Nanobody variants against an ABM domain-containing protein

The nanobody covers a patch where a helical stretch lies alongside the β-strands of its target, an ABM domain-containing protein from Campylobacterales. The surface mixes hydrophobic side chains with charged ones. Both the structures and the outcomes described here are computed predictions, and no binding was measured.

Target: MKNIVIVASIKVKEAFKDEVYNELLKLHKATHEFDEGCIQYDLHKDLSDENSFTFVETWENAEFLSKHEEKEHFKTFVSNIDGKIENLNIQKLEKLDI

Starting nanobody: QLQLVESGGGLVQAGGSLRLSCTASGFTYVMGWFRQGPGKEREFVASIERLFGRTNYADSVKGRFTISRDNAKNTLYLQMNSLKSEDTAVYYCAADGLYFANNPYSWEGYEYWGKGTRVTVSS

Modelled complex:
């Protein structure tokens, strides 16, 4: 069973940058504390756009990623950023064995 | 387990209107409508995202159908105007997670499905 790698990039509306950044920090902390199968969950700032942030995530399998989406801290995060972001891009990746 | 329940189907004359509803038992990220006519595969009708409210429509329904959602009620709607006999089908509500909604046009990309509501358009 192959690990799933997620690259999730979010562009925040400037007026809500501090508020959304705080929500990103809460999500980061709760994911590390509570979400089984989370191998990596790292938050990055974009060096070319101060309003953009990227999570690089690694999950043991799709089942654990699905459970992550069902957690209250994830649902709360999504609800709290609604209307406050300009863009969300998510790549799902499988590491090649080469 | 997320449950989706459709309602609002029925018999309507061509040129008429009908509004479908789908109530979700919980939080959803992307929702859509698909339909299946007799002897056909499920085909995409419309989708809507939670975060941006972005919508997509099949070409066959653009300008006639409007998808919307009420996140406070966990409810998805499809307003169907100018109905044609070709719109006769079972209409299915579908939902997917934020990470798994790669292709809103493909029924294979949705994890959760309702049981459907029948729409019959008579001439």
């Amino acid at each position: 069973m192959k690990n799933i790698v997620i690259v999730a990039s979010i562009k925040v509306k400037e007026a809500f940058k501090d508020e959304v950044y705080n929500e990103l920090l809460k999500l980061h902390k709760a994911t590390h504390e509570f979400d089984e199968g989370c191998i990596q969950y790292d938050l990055h700032k974009d060096l070319s756009d101060e309003n953009s942030f990227t999570f690089v995530e690694t999950w043991e399998n799709a089942e654990f990623l699905s459970k992550h989406e069902e957690k209250e801290h994830f649902k709360t995060f999504v609800s709290n950023i609604d209307g406050k972001i300009e863009n969300l891009n998510i790549q799902k990746l499988e590491k090649l064995d080469i | 387990q997320l449950q989706l329940v459709e309602s609002g189907g029925g018999l309507v004359q061509a040129g008429g209107s009908l509004r479908l509803s789908c109530t979700a038992s919980g939080f959803t990220y992307v929702m859509g409508w698909f339909r299946q006519g007799p002897g056909k595969e499920r085909e995409f009708v419309a989708s809507i995202e939670r975060l941006f409210g972005r919508t997509n429509y099949a070409d066959s329904v653009k300008g006639r159908f409007t998808i919307s959602r009420d996140n406070a009620k966990n409810t998805l709607y499809l307003q169907m105007n100018s109905l044609k006999s070709e719109d006769t089908a079972v209409y299915y509500c579908a939902a997917d997670g934020l990470y798994f909604a790669n292709n809103p046009y493909s029924w294979e990309g949705y994890e959760y499905w309702g049981k459907g509501t029948r729409v019959t358009v008579s001439s």

Numbering is sequential along each chain, without an antibody scheme. At the start, binder F27 and Y29 lie against the target helix bearing V78, binder L51 and F52 follow it toward the next strand, and binder L98, Y99 and F100 gather around target L65, E69 and I90. Every mutation is in the binder, and each candidate is compared with the parent sequence, the best design so far.

N102D changes an asparagine that only grazes K92, on a target strand. The candidate ranks better and becomes the parent sequence. D102 forms a salt bridge with K92, so the likely gain is a complementary charge with almost no change in size.

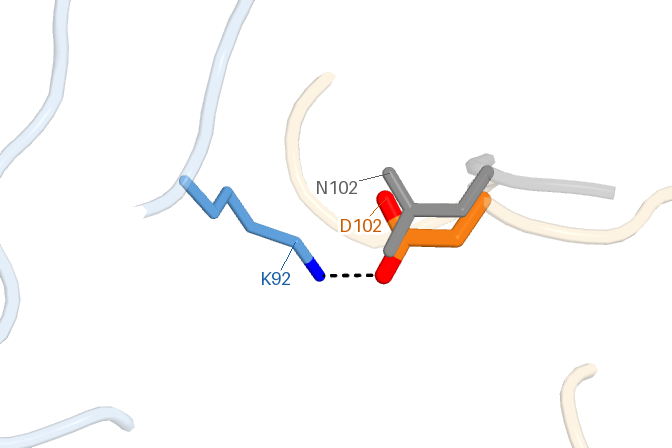
N102D beside target K92, with the old side chain gray, the new one orange and the target blue. Throughout, dashed lines are the polar contacts of just the one model drawn; the text goes by what most predictions agree on, which may be fewer bonds.

V30L/D96V alters two residues with no consistent target contact. Computed binding goes up sharply, and both mutations are carried forward. Neither new side chain engages the target, and binder L51 loses its contact with target D82, so the contacts do not explain the gain. Better support for the binding loops is possible, but neither mutation can be credited alone.

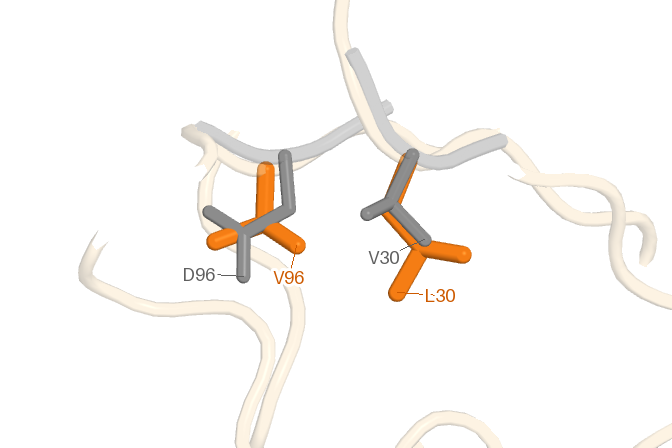
V30L/D96V, with no target residue near enough to draw.

F52I/D102N replaces the ring lying along target I85, E86, N87 and L88, together with the aspartate paired with target K92. The ranking is essentially unchanged, and the parent sequence stays. I52 keeps only I85 and N87, and the K92 bridge disappears. New contacts may compensate: binder Y29 reaches target L88, while target D82 gains a salt bridge to binder R50 and a hydrogen bond to the backbone of binder L51.

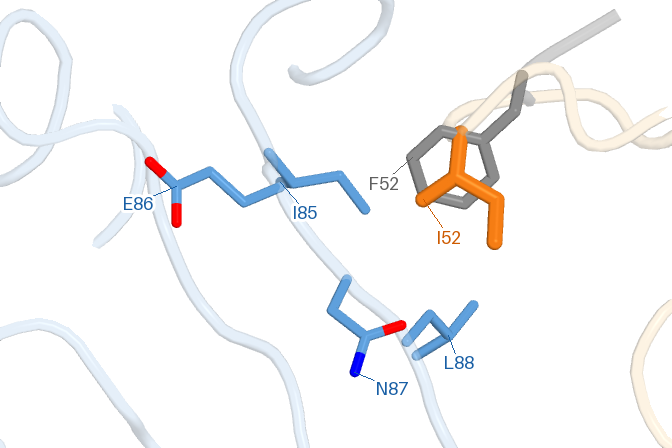
F52I with target I85, E86, N87 and L88.

F27R puts arginine in place of a ring resting against K75 and V78 on the target helix. It ranks far worse. The nanobody can no longer be placed reliably, plausibly because hydrophobic packing is lost and a positive charge arrives beside K75.

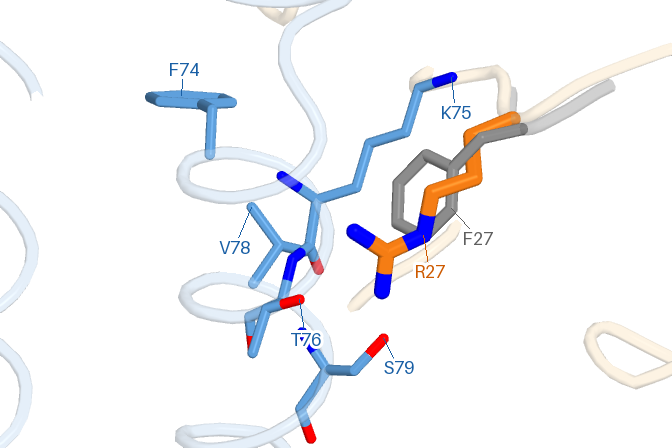
F27R overlaid on the parent pose, with target F74, K75, T76, V78 and S79.

F27K/G97Y changes that same ring and a glycine in glancing contact with target E69. Computed binding drops steeply, leaving no trustworthy binding geometry. Lysine may share arginine's drawbacks, and tyrosine may crowd the loop, but their effects cannot be separated.

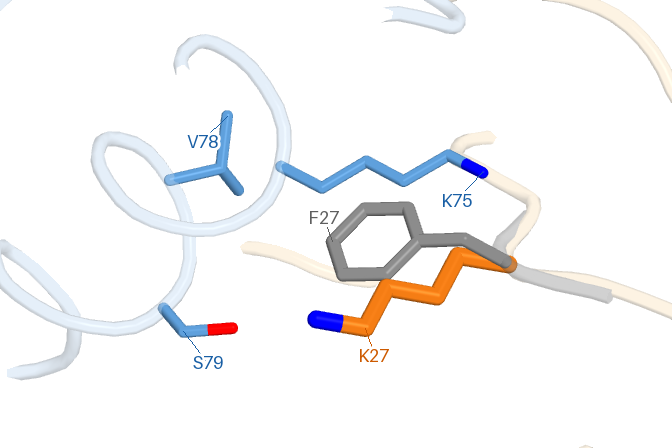
F27K overlaid on the parent pose, with target K75, V78 and S79.

Y105T shrinks a tyrosine that makes no lasting contact with the target. This candidate ranks better, and the mutation joins the parent sequence. T105 makes no regular contact either, so any benefit is presumably indirect, perhaps through the conformation of the long loop that carries it.

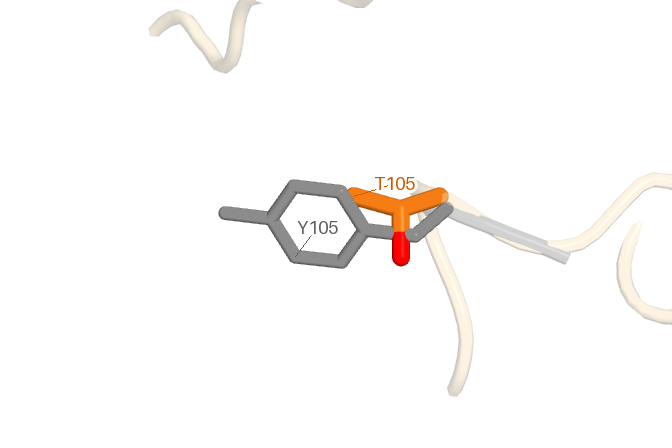
Y105T, with no target residue within drawing range.

Y99W enlarges a tyrosine nestled among target I6, L65, H68, E69, F74 and I90. Its hydroxyl hydrogen-bonds to target E57, and its backbone to target E69 and K92. The modelled interface deteriorates badly. W99 keeps the hydrophobic neighbours and bonds to E69 and K92, but loses E57 and H68. Binder L51 also comes away from target V78 and I81, and binder L98 from target L88. The pocket seems to suit a single ring with a polar tip, with extra bulk disturbing the fit elsewhere.

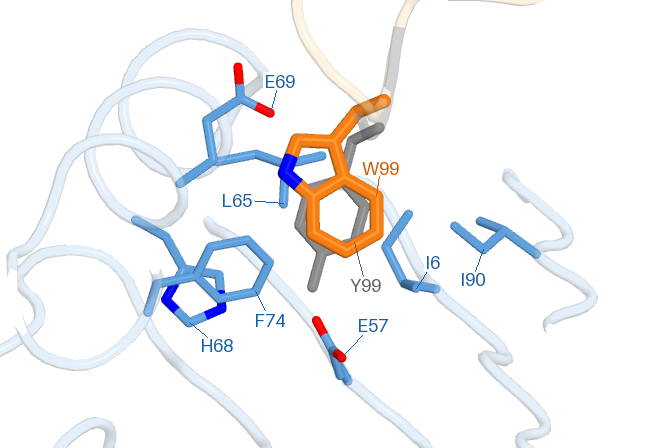
Y99W among target I6, E57, L65, H68, E69, F74 and I90.

Y29K exchanges a tyrosine that leans on target F74 and V78 and hydrogen-bonds to the backbone of target E69. The candidate ranks much worse, and its position on the target is uncertain. A flexible, charged lysine probably cannot supply both a flat packing face and a firmly positioned hydrogen-bond donor.

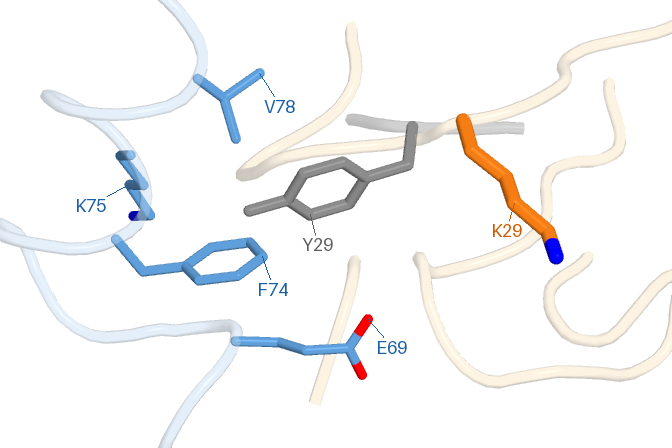
Y29K with target E69, F74, K75 and V78.

F100W enlarges the ring lying across the target's helical residues A62, L65, S66 and E69. Computed binding goes down a long way. W100 leaves that surface and merely brushes target I90, while binder Y99 loses its bond to target E57. The indole apparently fits poorly and unsettles its neighbour.

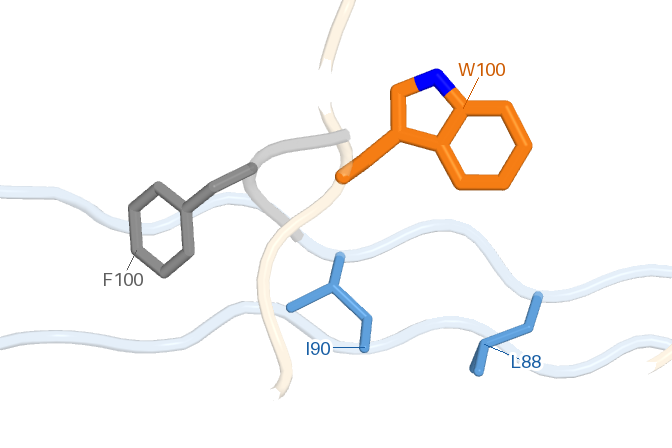
F100W with target L88 and I90, the parent binder overlaid on the new pose.

Y99D/F100E substitutes acids for the tyrosine reaching target E57 and the phenylalanine covering target L65 and S66. The result ranks far worse, with no dependable model of the complex. Together the mutations remove much aromatic surface and probably bring negative charge too close to target E57 and E69.

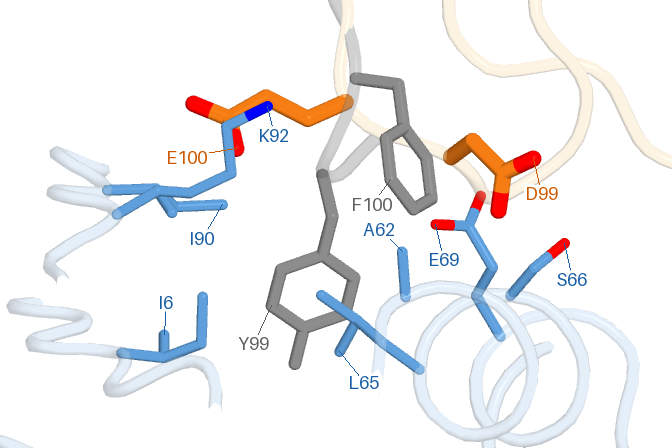
Y99D/F100E overlaid on the parent pose, with target I6, A62, L65, S66, E69, I90 and K92.

L98Y alters a leucine tucked against target F74, L88 and I90, its backbone hydrogen-bonded to target E69. There is a large fall in computed binding. The new contacts cannot be read with confidence, but tyrosine may be too long and polar for this hydrophobic space between helix and strand.

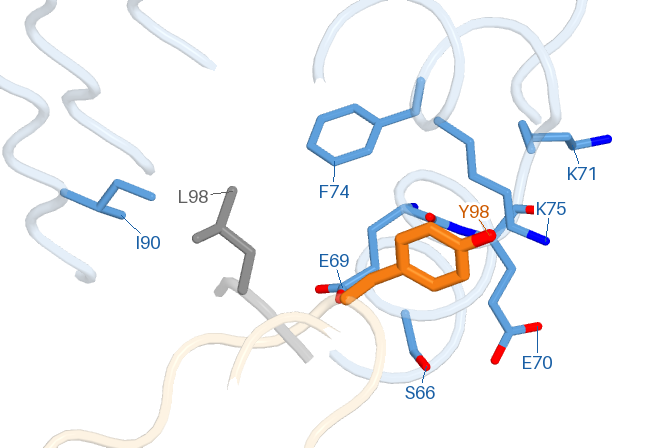
L98Y overlaid on the parent pose, with target residues including E69, F74 and I90.

L51Y/D102E changes the leucine against target V78 and I81 and lengthens the acid paired with target K92. The modelled interface deteriorates severely, and no convincing arrangement emerges. Tyrosine could crowd the helix, or glutamate could misalign the salt bridge; this pair does not tell us which matters.

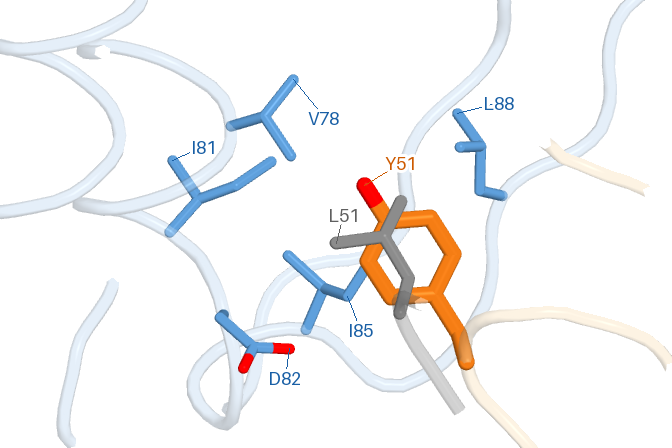
L51Y with target V78, I81, D82, I85 and L88.

R50L replaces an arginine that only skims target V78 and S79. It ranks worse. L50 makes just marginal contact with target V78 and D82. Binder F27 picks up target F74 and binder L51 picks up D82, but binder Y29 loses its hold on target E69, F74 and V78. The arginine may therefore help keep nearby side chains in position.

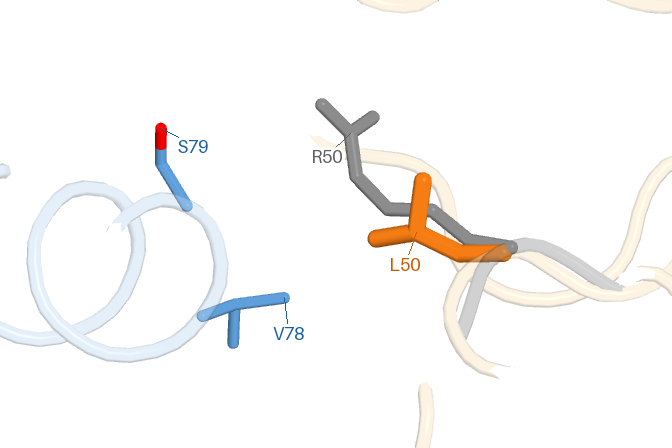
R50L with target V78 and S79.

F27S puts a small polar residue where the ring meets target K75 and V78. Computed binding goes down heavily. Serine scarcely reaches either residue, and although binder R50 settles against V78, binder Y29 loses target E69, F74 and V78. Since an uncharged replacement also fares badly, loss of the ring is probably the problem shared by the variants at this position.

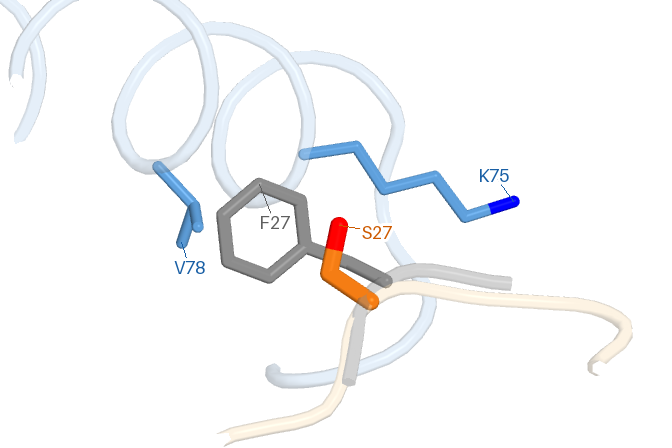
F27S with target K75 and V78, the parent binder overlaid on the new pose.

E111A trims a glutamate with no persistent target contact. Computed binding holds about level, and the mutation is not kept. Alanine has no regular partner on the target either, suggesting that this side chain matters little to the interface.

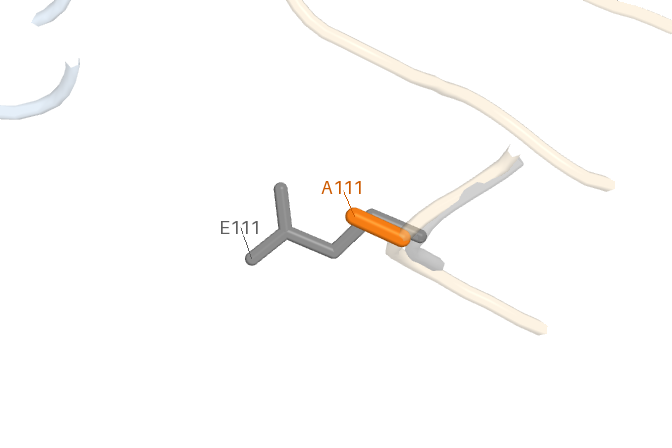
E111A, with no target residue close enough to show.

L51K/Y99L replaces the leucine on target V78 and I81 and the pocket tyrosine bonded to target E57. This candidate ranks far below the parent sequence, and its placement is unresolved. A charge on a hydrophobic patch and the loss of tyrosine's ring and hydroxyl could both contribute.

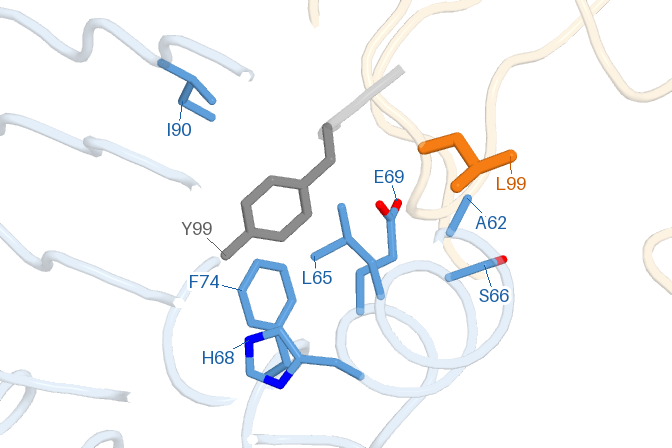
Y99L overlaid on the parent pose, with target residues including L65, H68, E69, F74 and I90.

Y99I changes only that tyrosine, seated between target L65, F74 and I90. Computed binding plunges, and the complex has no reliable geometry. Isoleucine is hydrophobic, but it is short, branched and unable to hydrogen-bond to target E57, which suggests that hydrophobicity alone does not satisfy this pocket.

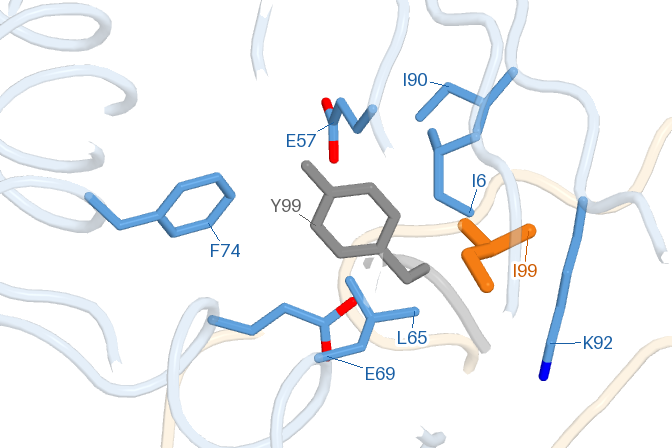
Y99I with target I6, E57, L65, E69, F74, I90 and K92.

The best design of the series is V30L/D96V/N102D/Y105T. It ranks far better than the start, and its interface is predicted with confidence.

Final nanobody: QLQLVESGGGLVQAGGSLRLSCTASGFTYLMGWFRQGPGKEREFVASIERLFGRTNYADSVKGRFTISRDNAKNTLYLQMNSLKSEDTAVYYCAAVGLYFADNPTSWEGYEYWGKGTRVTVSS

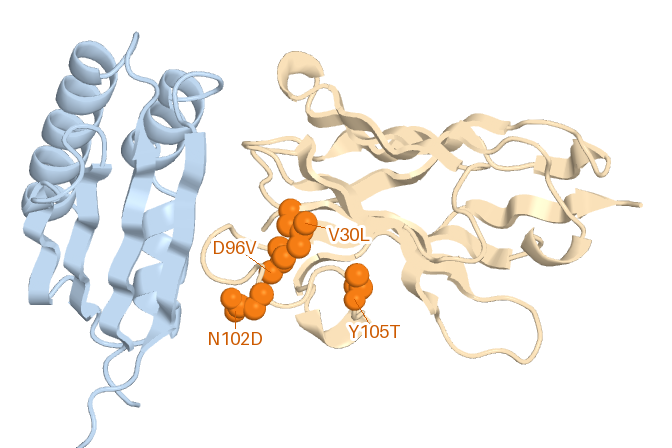
The final complex, with the target pale blue, the binder pale orange and side chains that differ from the start as orange spheres.

Against this target, the predictions favor closely fitted aromatic and aliphatic side chains backed by specific polar contacts. Binder Y99 fills the pocket between helices and strands and bonds to target E57, flanked by a leucine at 98 and a phenylalanine at 100. The target helix around V78 is best matched by binder F27 and Y29, with L51 alongside. Binder F52 covers the adjoining loop and strand, though isoleucine is tolerated there in one paired change. An aspartate at binder 102 complements target K92. With little or no direct contact, binder L30 and V96 together, T105 and R50 are also favored.

The changes to avoid, on these predictions, are removing the rings at binder 27, 29 or 99, putting charges in place of the hydrophobic contact residues, and enlarging the side chains at 98, 99 or 100.